Side-Chain Requirements of a Nanobody Against a YcgL Domain

The target is a YcgL domain-containing protein from Paenibacillus.

Target sequence: MKSYSLYYFDDSEHSNWEAESKGYRNDVFVKFQDEVFRLHVYDHVRLIQDFEEEIKQYGYYQIEPNLILVQTVNEKEIIKTINNLIRTDYFQKIKPMEKEEIGTKNLIKITK

Starting nanobody, numbered sequentially along the chain: QWQLVESGGGLVQAGGSLRLSCTASGFTFSKYDMGWYRQTAGNEREWVAFIRIDSYPFYADSVKGRFTISRDNAKNTVYLQMNSLKPEDTAVYYCAAFLILRRGDREYWGQGTPVTVSS

A model of the two together, with the target as the first chain:
């Protein structure tokens, strides 16, 4: 398995609970092969909430770049998903973050 | 305009039960996730329970097995059944409604209902 590192802005019990209960977190950073990728991780209930409001207001829903749907927005499912995304060469198909976008501060390493 | 009105708080002996209610108006209740939060003097507000639009519930570890959140979309009401109450559960309990949007969240908060659990 090719190696990577996973980071969040906040790994507190409260932050992780909010991600799971609200069905989303957008601070999922993957460092892979000297590039950093930011993922927006949703569950299906959150996607439906967004879809309905976007349709109501604008008439269409533009799916965000790097949107990933999971069954449950928690660390176990996110790690499992990243492992599978690496196997399918997903990170070769999307744009990494620009170096200027990557702050070195306020990221908390999740993977050991 | 929108309104969240909590009721059902009060004084109860340790080991007892209370049922909190929160009735909503002025927005489409079925589109909002609902939650119960609590706060003691001098501390940050903490989450207690959360229920999504599909009625799937979440609980803080400190209340799992003792508290049950539920919703009745026909009555625009969310409930918190609190059993096996402990003195540590003493707090002001707040109802909250959340519409989580990619372009920004909407949050509505009630005024709170006090709960006192005596030993």
């Amino acid at each position: 398995m090719k190696s990577y590192s996973l980071y969040y802005f906040d790994d507190s019990e409260h932050s992780n609970w909010e991600a799971e209960s609200k069905g989303y977190r957008n601070d999922v950073f993957v460092k892979f092969q000297d590039e950093v990728f930011r993922l927006h991780v949703y569950d299906h209930v959150r996607l439906i909430q967004d879809f309905e409001e976007e349709i109501k207001q604008y008439g269409y829903y533009q799916i965000e770049p790097n949107l990933i749907l999971v069954q449950t927005v928690n660390e176990k499912e996110i790690i499992k998903t990243i492992n599978n995304l690496i196997r399918t060469d997903y990170f070769q198909k999307i744009k990494p973050m620009e170096k200027e976008e990557i702050g070195t501060k306020n990221l908390i390493k999740i993977t050991k | 305009q929108w309104q969240l009105v909590e009721s059902g708080g009060g004084l109860v002996q340790a080991g007892g039960s209370l049922r909190l209610s929160c009735t909503a108006s002025g927005f489409t209740f079925s589109k909002y996730d609902m939650g119960w939060y609590r706060q003691t003097a001098g501390n940050e507000r903490e989450w207690v329970a959360f229920i999504r639009i599909d009625s799937y519930p979440f609980y803080a570890d400190s209340v799992k097995g003792r508290f049950t959140i539920s919703r009745d979309n026909a009555k625009n009401t969310v409930y918190l059944q609190m059993n096996s109450l402990k003195p540590e559960d003493t707090a002001v309990y707040y109802c909250a409604a959340f519409l989580i949007l990619r372009r920004g969240d909407r949050e509505y908060w009630g005024q709170g209902t006090p709960v006192t659990v005596s030993s």

All structures and binding effects described here come from computation, and none has been measured.

The first mutant is R52G/L99Y/R102N, and its predicted affinity is far worse than that of the starting design, the initial baseline. In that baseline, R52 of CDR2 forms a salt bridge with target D43, R102 of CDR3 forms one with target E64, and L99 only grazes target E53. The mutant cannot be placed confidently on the target, plausibly because both charge pairs are removed.

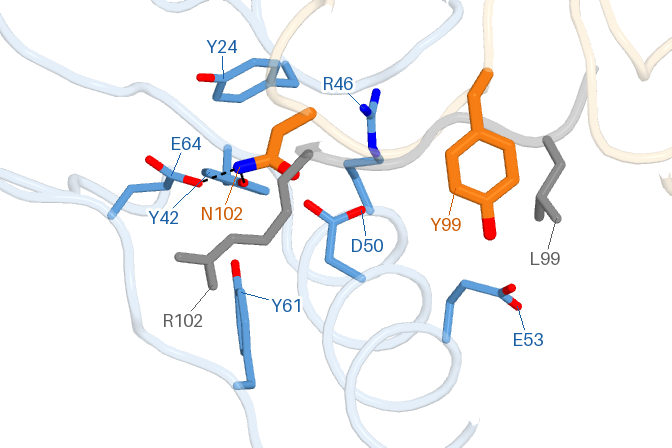
R102N and L99Y near target D50, E53 and E64, with old side chains gray, new ones orange and target residues blue. Each close-up shows one of several predicted models, with close polar atoms joined by dashes; some don't hold up in repeat predictions, and the text doesn't count them.

Introduce L99H/I100E/R103A, and the result is a steep decline in predicted binding, with no reliable pose. In the baseline, binder I100 rests against target K22, Y24 and R46, while binder R103 pairs with target E54. Losing a hydrophobic contact and making CDR3 more negative beside an acidic helix may both contribute.

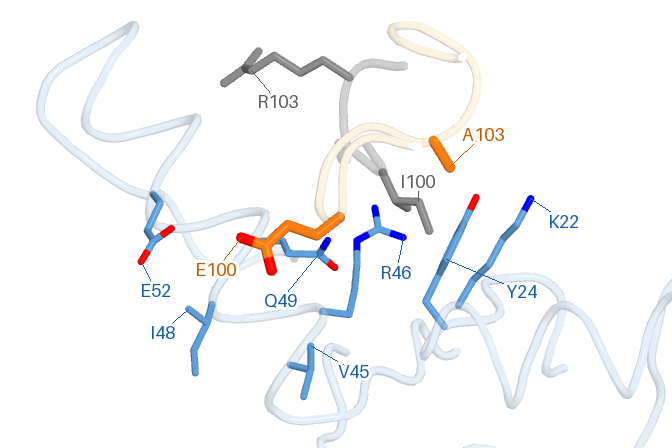
I100E and R103A overlaid on the baseline pose, with target K22, Y24 and R46.

The model suggests that R52V leaves affinity far lower than before. The binder's arginine hydrogen-bonds to the backbone of target S21 and K22 as well as pairing with D43. Valine can do neither, which probably explains why this mutation alone leaves the binding mode undefined.

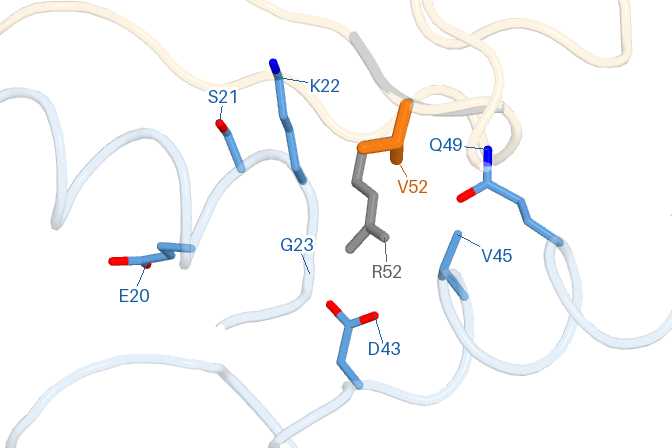
R52V overlaid on the baseline pose, with target S21, K22 and D43.

For L99N/L101K/R102W, predicted affinity is much worse, and no dependable complex emerges. Binder L101 originally lies against target E53, while binder R102 reaches target D50, Y61, E64 and the backbone of Q62. Neutral, bulky tryptophan may suit that acidic site poorly, although its effect cannot be separated from the others.

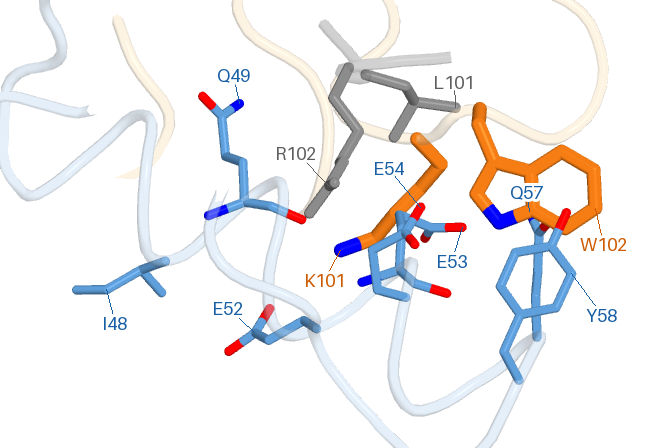
R102W and L101K overlaid on the baseline pose, with target E53, E54 and Y58.

Introducing R52I/I100K brings a large drop in modelled binding, again without a settled pose. Isoleucine, like valine, cannot pair with target D43, which may be explanation enough. The new lysine could also be repelled by target K22 and R46.

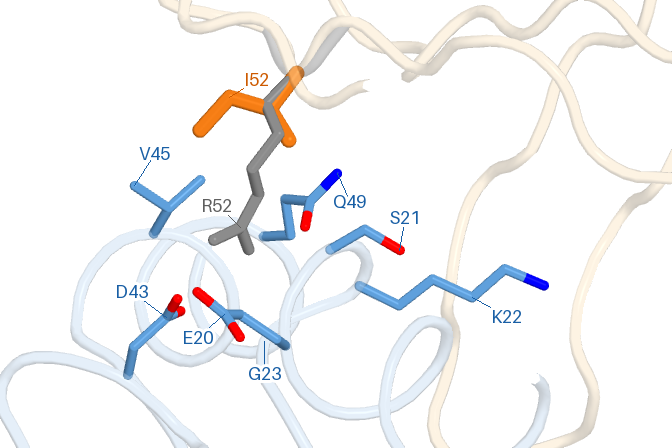
R52I overlaid on the baseline pose, with target S21, D43 and V45.

According to the model, R102D leaves affinity far below the baseline. It puts a short, negative side chain where arginine lay against target D50 and paired with E64. No trustworthy pose results, consistent with attraction turning into repulsion.

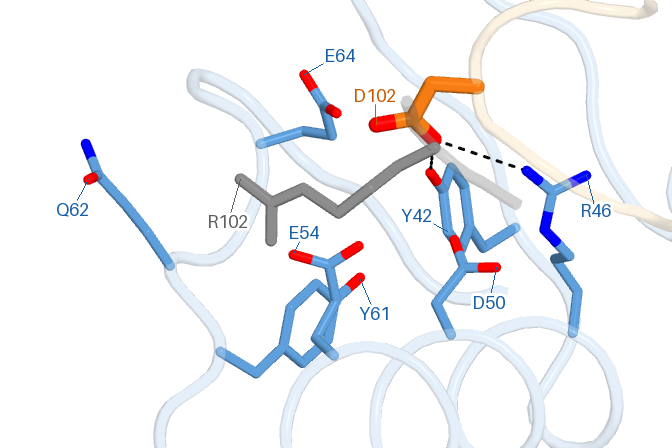
R102D with target D50, Y61, Q62 and E64.

With R106P, predicted affinity worsens sharply and the binder's placement becomes uncertain. The arginine hardly reaches target E53, so lost contacts do not explain the result. Proline restricts the backbone and may distort CDR3.

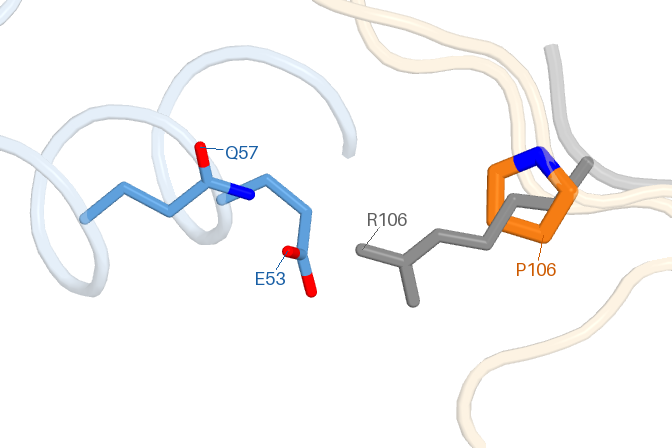
R106P overlaid on the baseline pose, with target E53 and Q57.

Introduce I53H/F58T/I100Y, and computed binding declines. All three positions supply hydrophobic packing in the baseline: I53 against target V45 and Q49, F58 against target E20 and S21, and I100 against target K22, Y24 and R46. More polar, differently shaped replacements may fit less well, but the pose is too uncertain to show how.

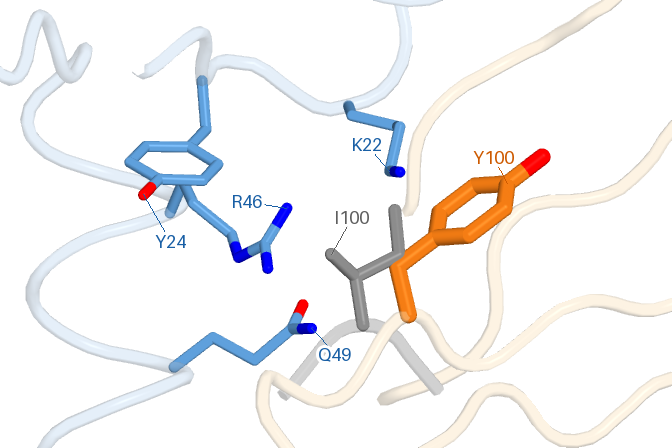
I100Y with target K22, Y24, R46 and Q49.

The model suggests that L101Y leaves affinity far higher than before. Leucine touches only target E53, whereas tyrosine lies against both E53 and E54 and hydrogen-bonds to E54. A ring tipped with a hydrogen-bond donor appears well suited to this acidic helix. Elsewhere, binder D105 gains a salt bridge with target K22, and binder R52 trades its bond to the K22 backbone for packing against target S21. This mutant becomes the baseline.

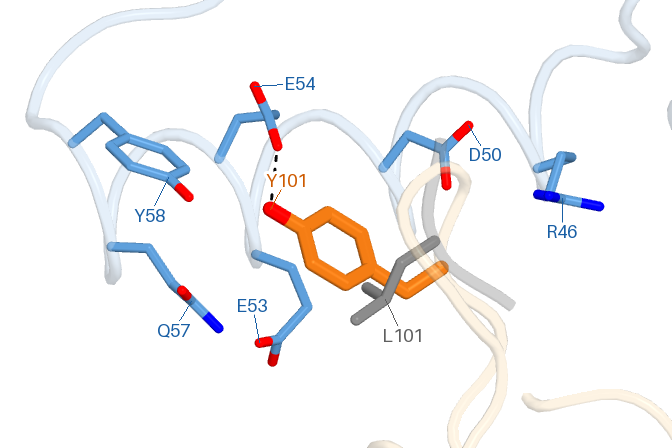
L101Y with target E53, E54 and Q57.

Next comes F58Y/Y101L, for which predicted affinity is far worse. The binder's new Y58 bonds to the backbone of target E20 but no longer touches target W17, as phenylalanine does in the current baseline. Leucine at 101 gives up target E54, and the salt bridge from binder D105 to target K22 disappears. Undoing L101Y probably accounts for much of the loss.

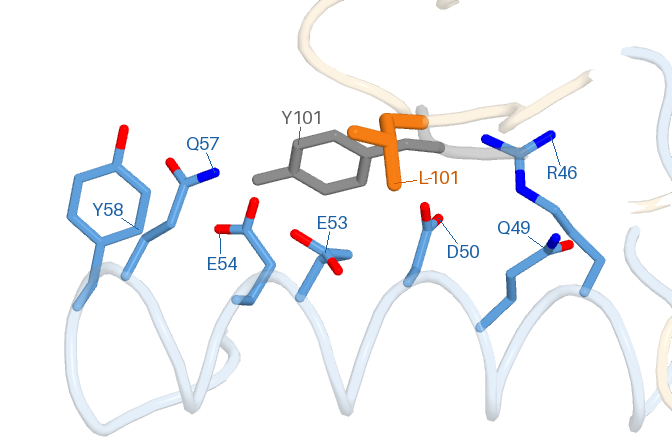
Y101L with target D50, E53 and E54.

Introducing F58D produces a severe decline in expected binding, with no credible pose. The phenylalanine ring sits against target W17, E20 and S21. Aspartate would remove that nonpolar surface and bring a like charge close to E20.

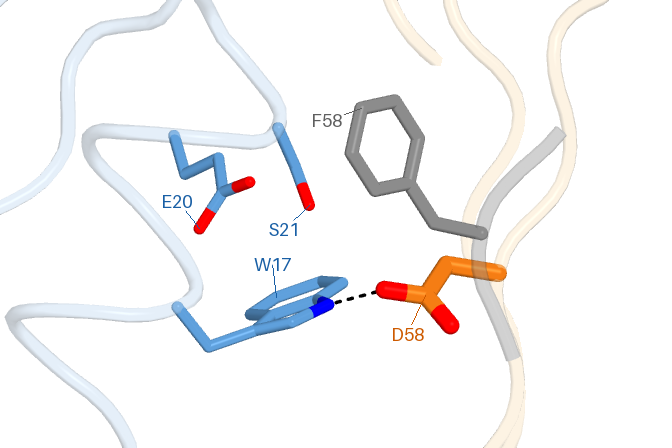
F58D with target W17, E20 and S21.

In the model, Y59F/Y101W/R102Q leaves affinity lower than the baseline. Binder position 59 makes no consistent contact in either form. Tryptophan keeps the hydrogen bond to target E54 and spreads onto D50, Q57 and Y58. Glutamine, however, loses arginine's salt bridges with target E54 and E64 and its contacts with Y61 and Q62, which may outweigh the broader packing.

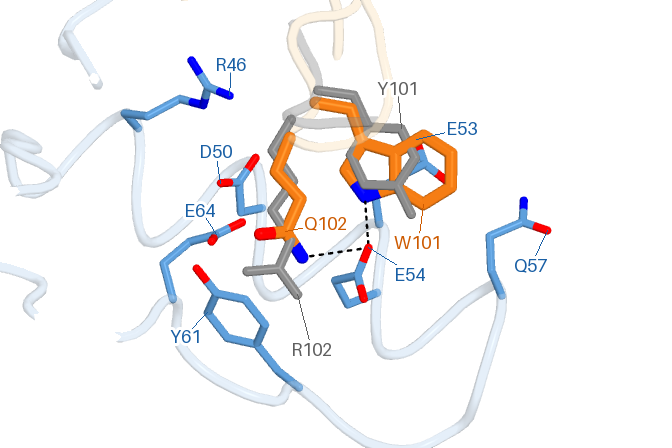
R102Q and Y101W with target E54, Q57, Y61 and E64.

For I100L/R102Y, predicted affinity improves. Leucine touches target K22 and R46 just as isoleucine does. Tyrosine gives up the salt bridges, yet still lies against target D50, E54, Y61 and E64, hydrogen-bonds to E54 and also reaches Y24. A neutral residue thus seems acceptable at 102 if it fills the site and offers a donor. Binder D105 meanwhile switches its salt bridge from target K22 to R46. Neither mutation can be credited alone, and both enter the baseline.

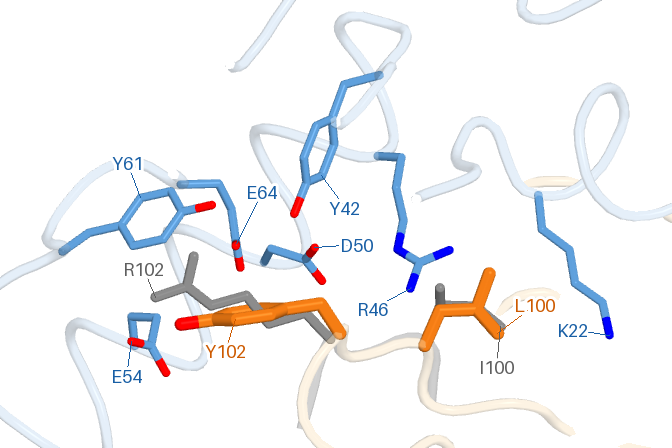
R102Y and I100L with target K22, R46, E54 and Y61.

Introduce F50P/Y101N/Y102F, and predicted binding falls steeply. Binder F50 covers target W17, S21 and K22, whereas proline retains only W17. Asparagine at 101 still bonds to target E54 but lacks the ring's packing along E53, E54 and Q57. Phenylalanine at 102 loses the hydrogen bond to target E54 and the contact with E64. Any of these losses could contribute.

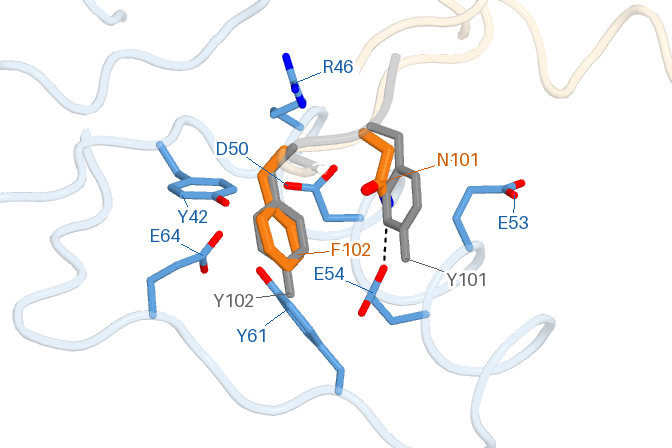
Y102F and Y101N with target E53, E54 and E64.

The model suggests that Y56R/Y59L/Y102R leaves affinity higher than before. Binder Y56 has no lasting contact, but arginine there hydrogen-bonds to target T72 and the backbone of Q71. Position 59 only brushes target W17 before and after. The restored R102 recovers its salt bridges with target E54 and E64 and bonds to Y61 and the Q62 backbone. In CDR2, R52 also gains a bond to target Q49, and D54 meets target V45. The wider polar network plausibly explains the gain, though no mutation is isolated, and all three are carried into the baseline.

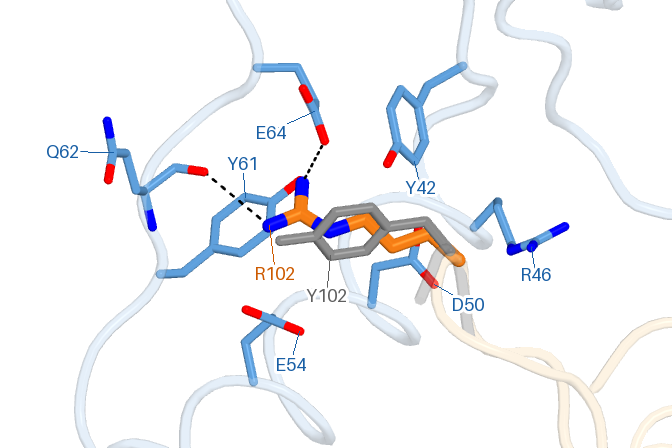
Y102R with target E54, Y61, Q62 and E64.

With R52W, predicted affinity is far worse, and no convincing pose is found. The baseline arginine links target D43, Q49 and the backbone of S21. Tryptophan fares poorly, as the smaller valine does, suggesting that bulk cannot replace charge and hydrogen bonding here.

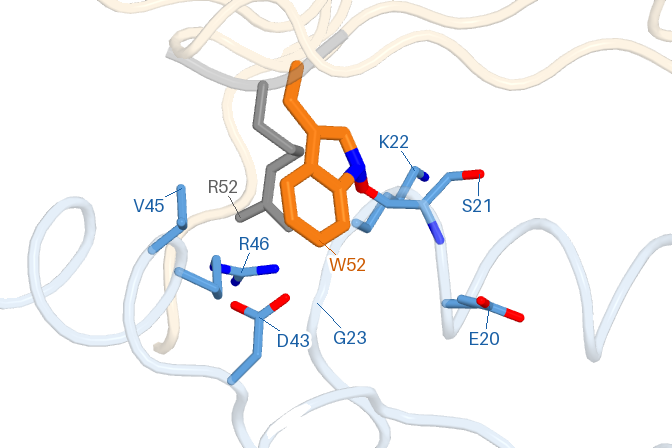
R52W overlaid on the baseline pose, with target S21, K22 and D43.

Introducing F50V/F58L gives a decline in computed binding. Valine loses target K22, while leucine keeps the same target neighbours as phenylalanine, W17, E20 and S21. Binder R56 exchanges its bond to target T72 for a salt bridge with D43, and binder F98 also loses target K22. The smaller aliphatic side chains may cover this helix less fully than the rings do.

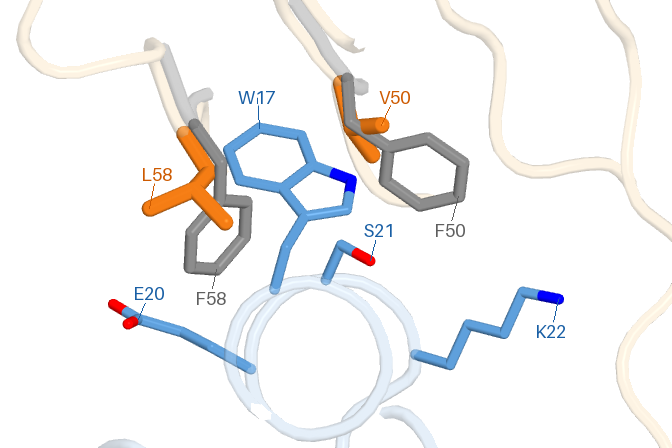
F58L and F50V with target W17, E20, S21 and K22.

The best design overall is Y56R/Y59L/I100L/L101Y, which has a confidently modelled interface and is predicted to bind far better than the starting nanobody.

Final sequence: QWQLVESGGGLVQAGGSLRLSCTASGFTFSKYDMGWYRQTAGNEREWVAFIRIDSRPFLADSVKGRFTISRDNAKNTVYLQMNSLKPEDTAVYYCAAFLLYRRGDREYWGQGTPVTVSS

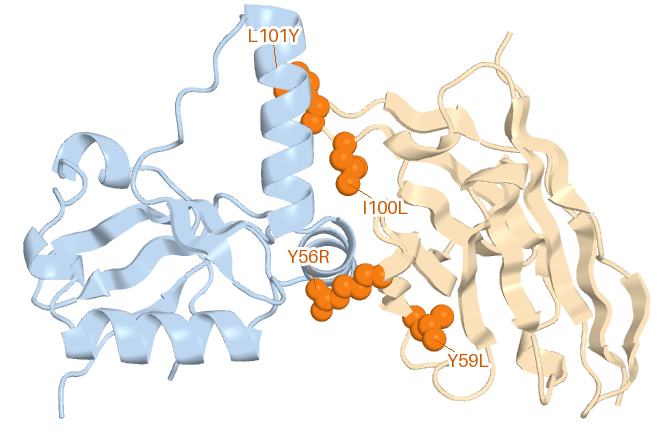
The final complex, with the target pale blue, the binder pale orange and side chains that differ from the start as orange spheres.

The predictions favor a binder that meets this target's acidic residues with positive charges and hydrogen-bond donors. Binder position 52 calls for arginine facing target D43, and position 101 for tyrosine along target E53 and E54, the only gain traced to a single mutation. Position 102 suits arginine, or tyrosine alongside L100, reaching target E54, Y61 and E64. On evidence from combined mutations, the predictions also favor arginine at binder positions 56 and 103, and aliphatic side chains at 53 and 100. Phenylalanine is preferred at 50 and 58, over the target helix running from W17 to K22. They disfavor hydrophobic replacements for binder R52, aspartate at 58 or 102, shrinking both phenylalanines, and proline at 106.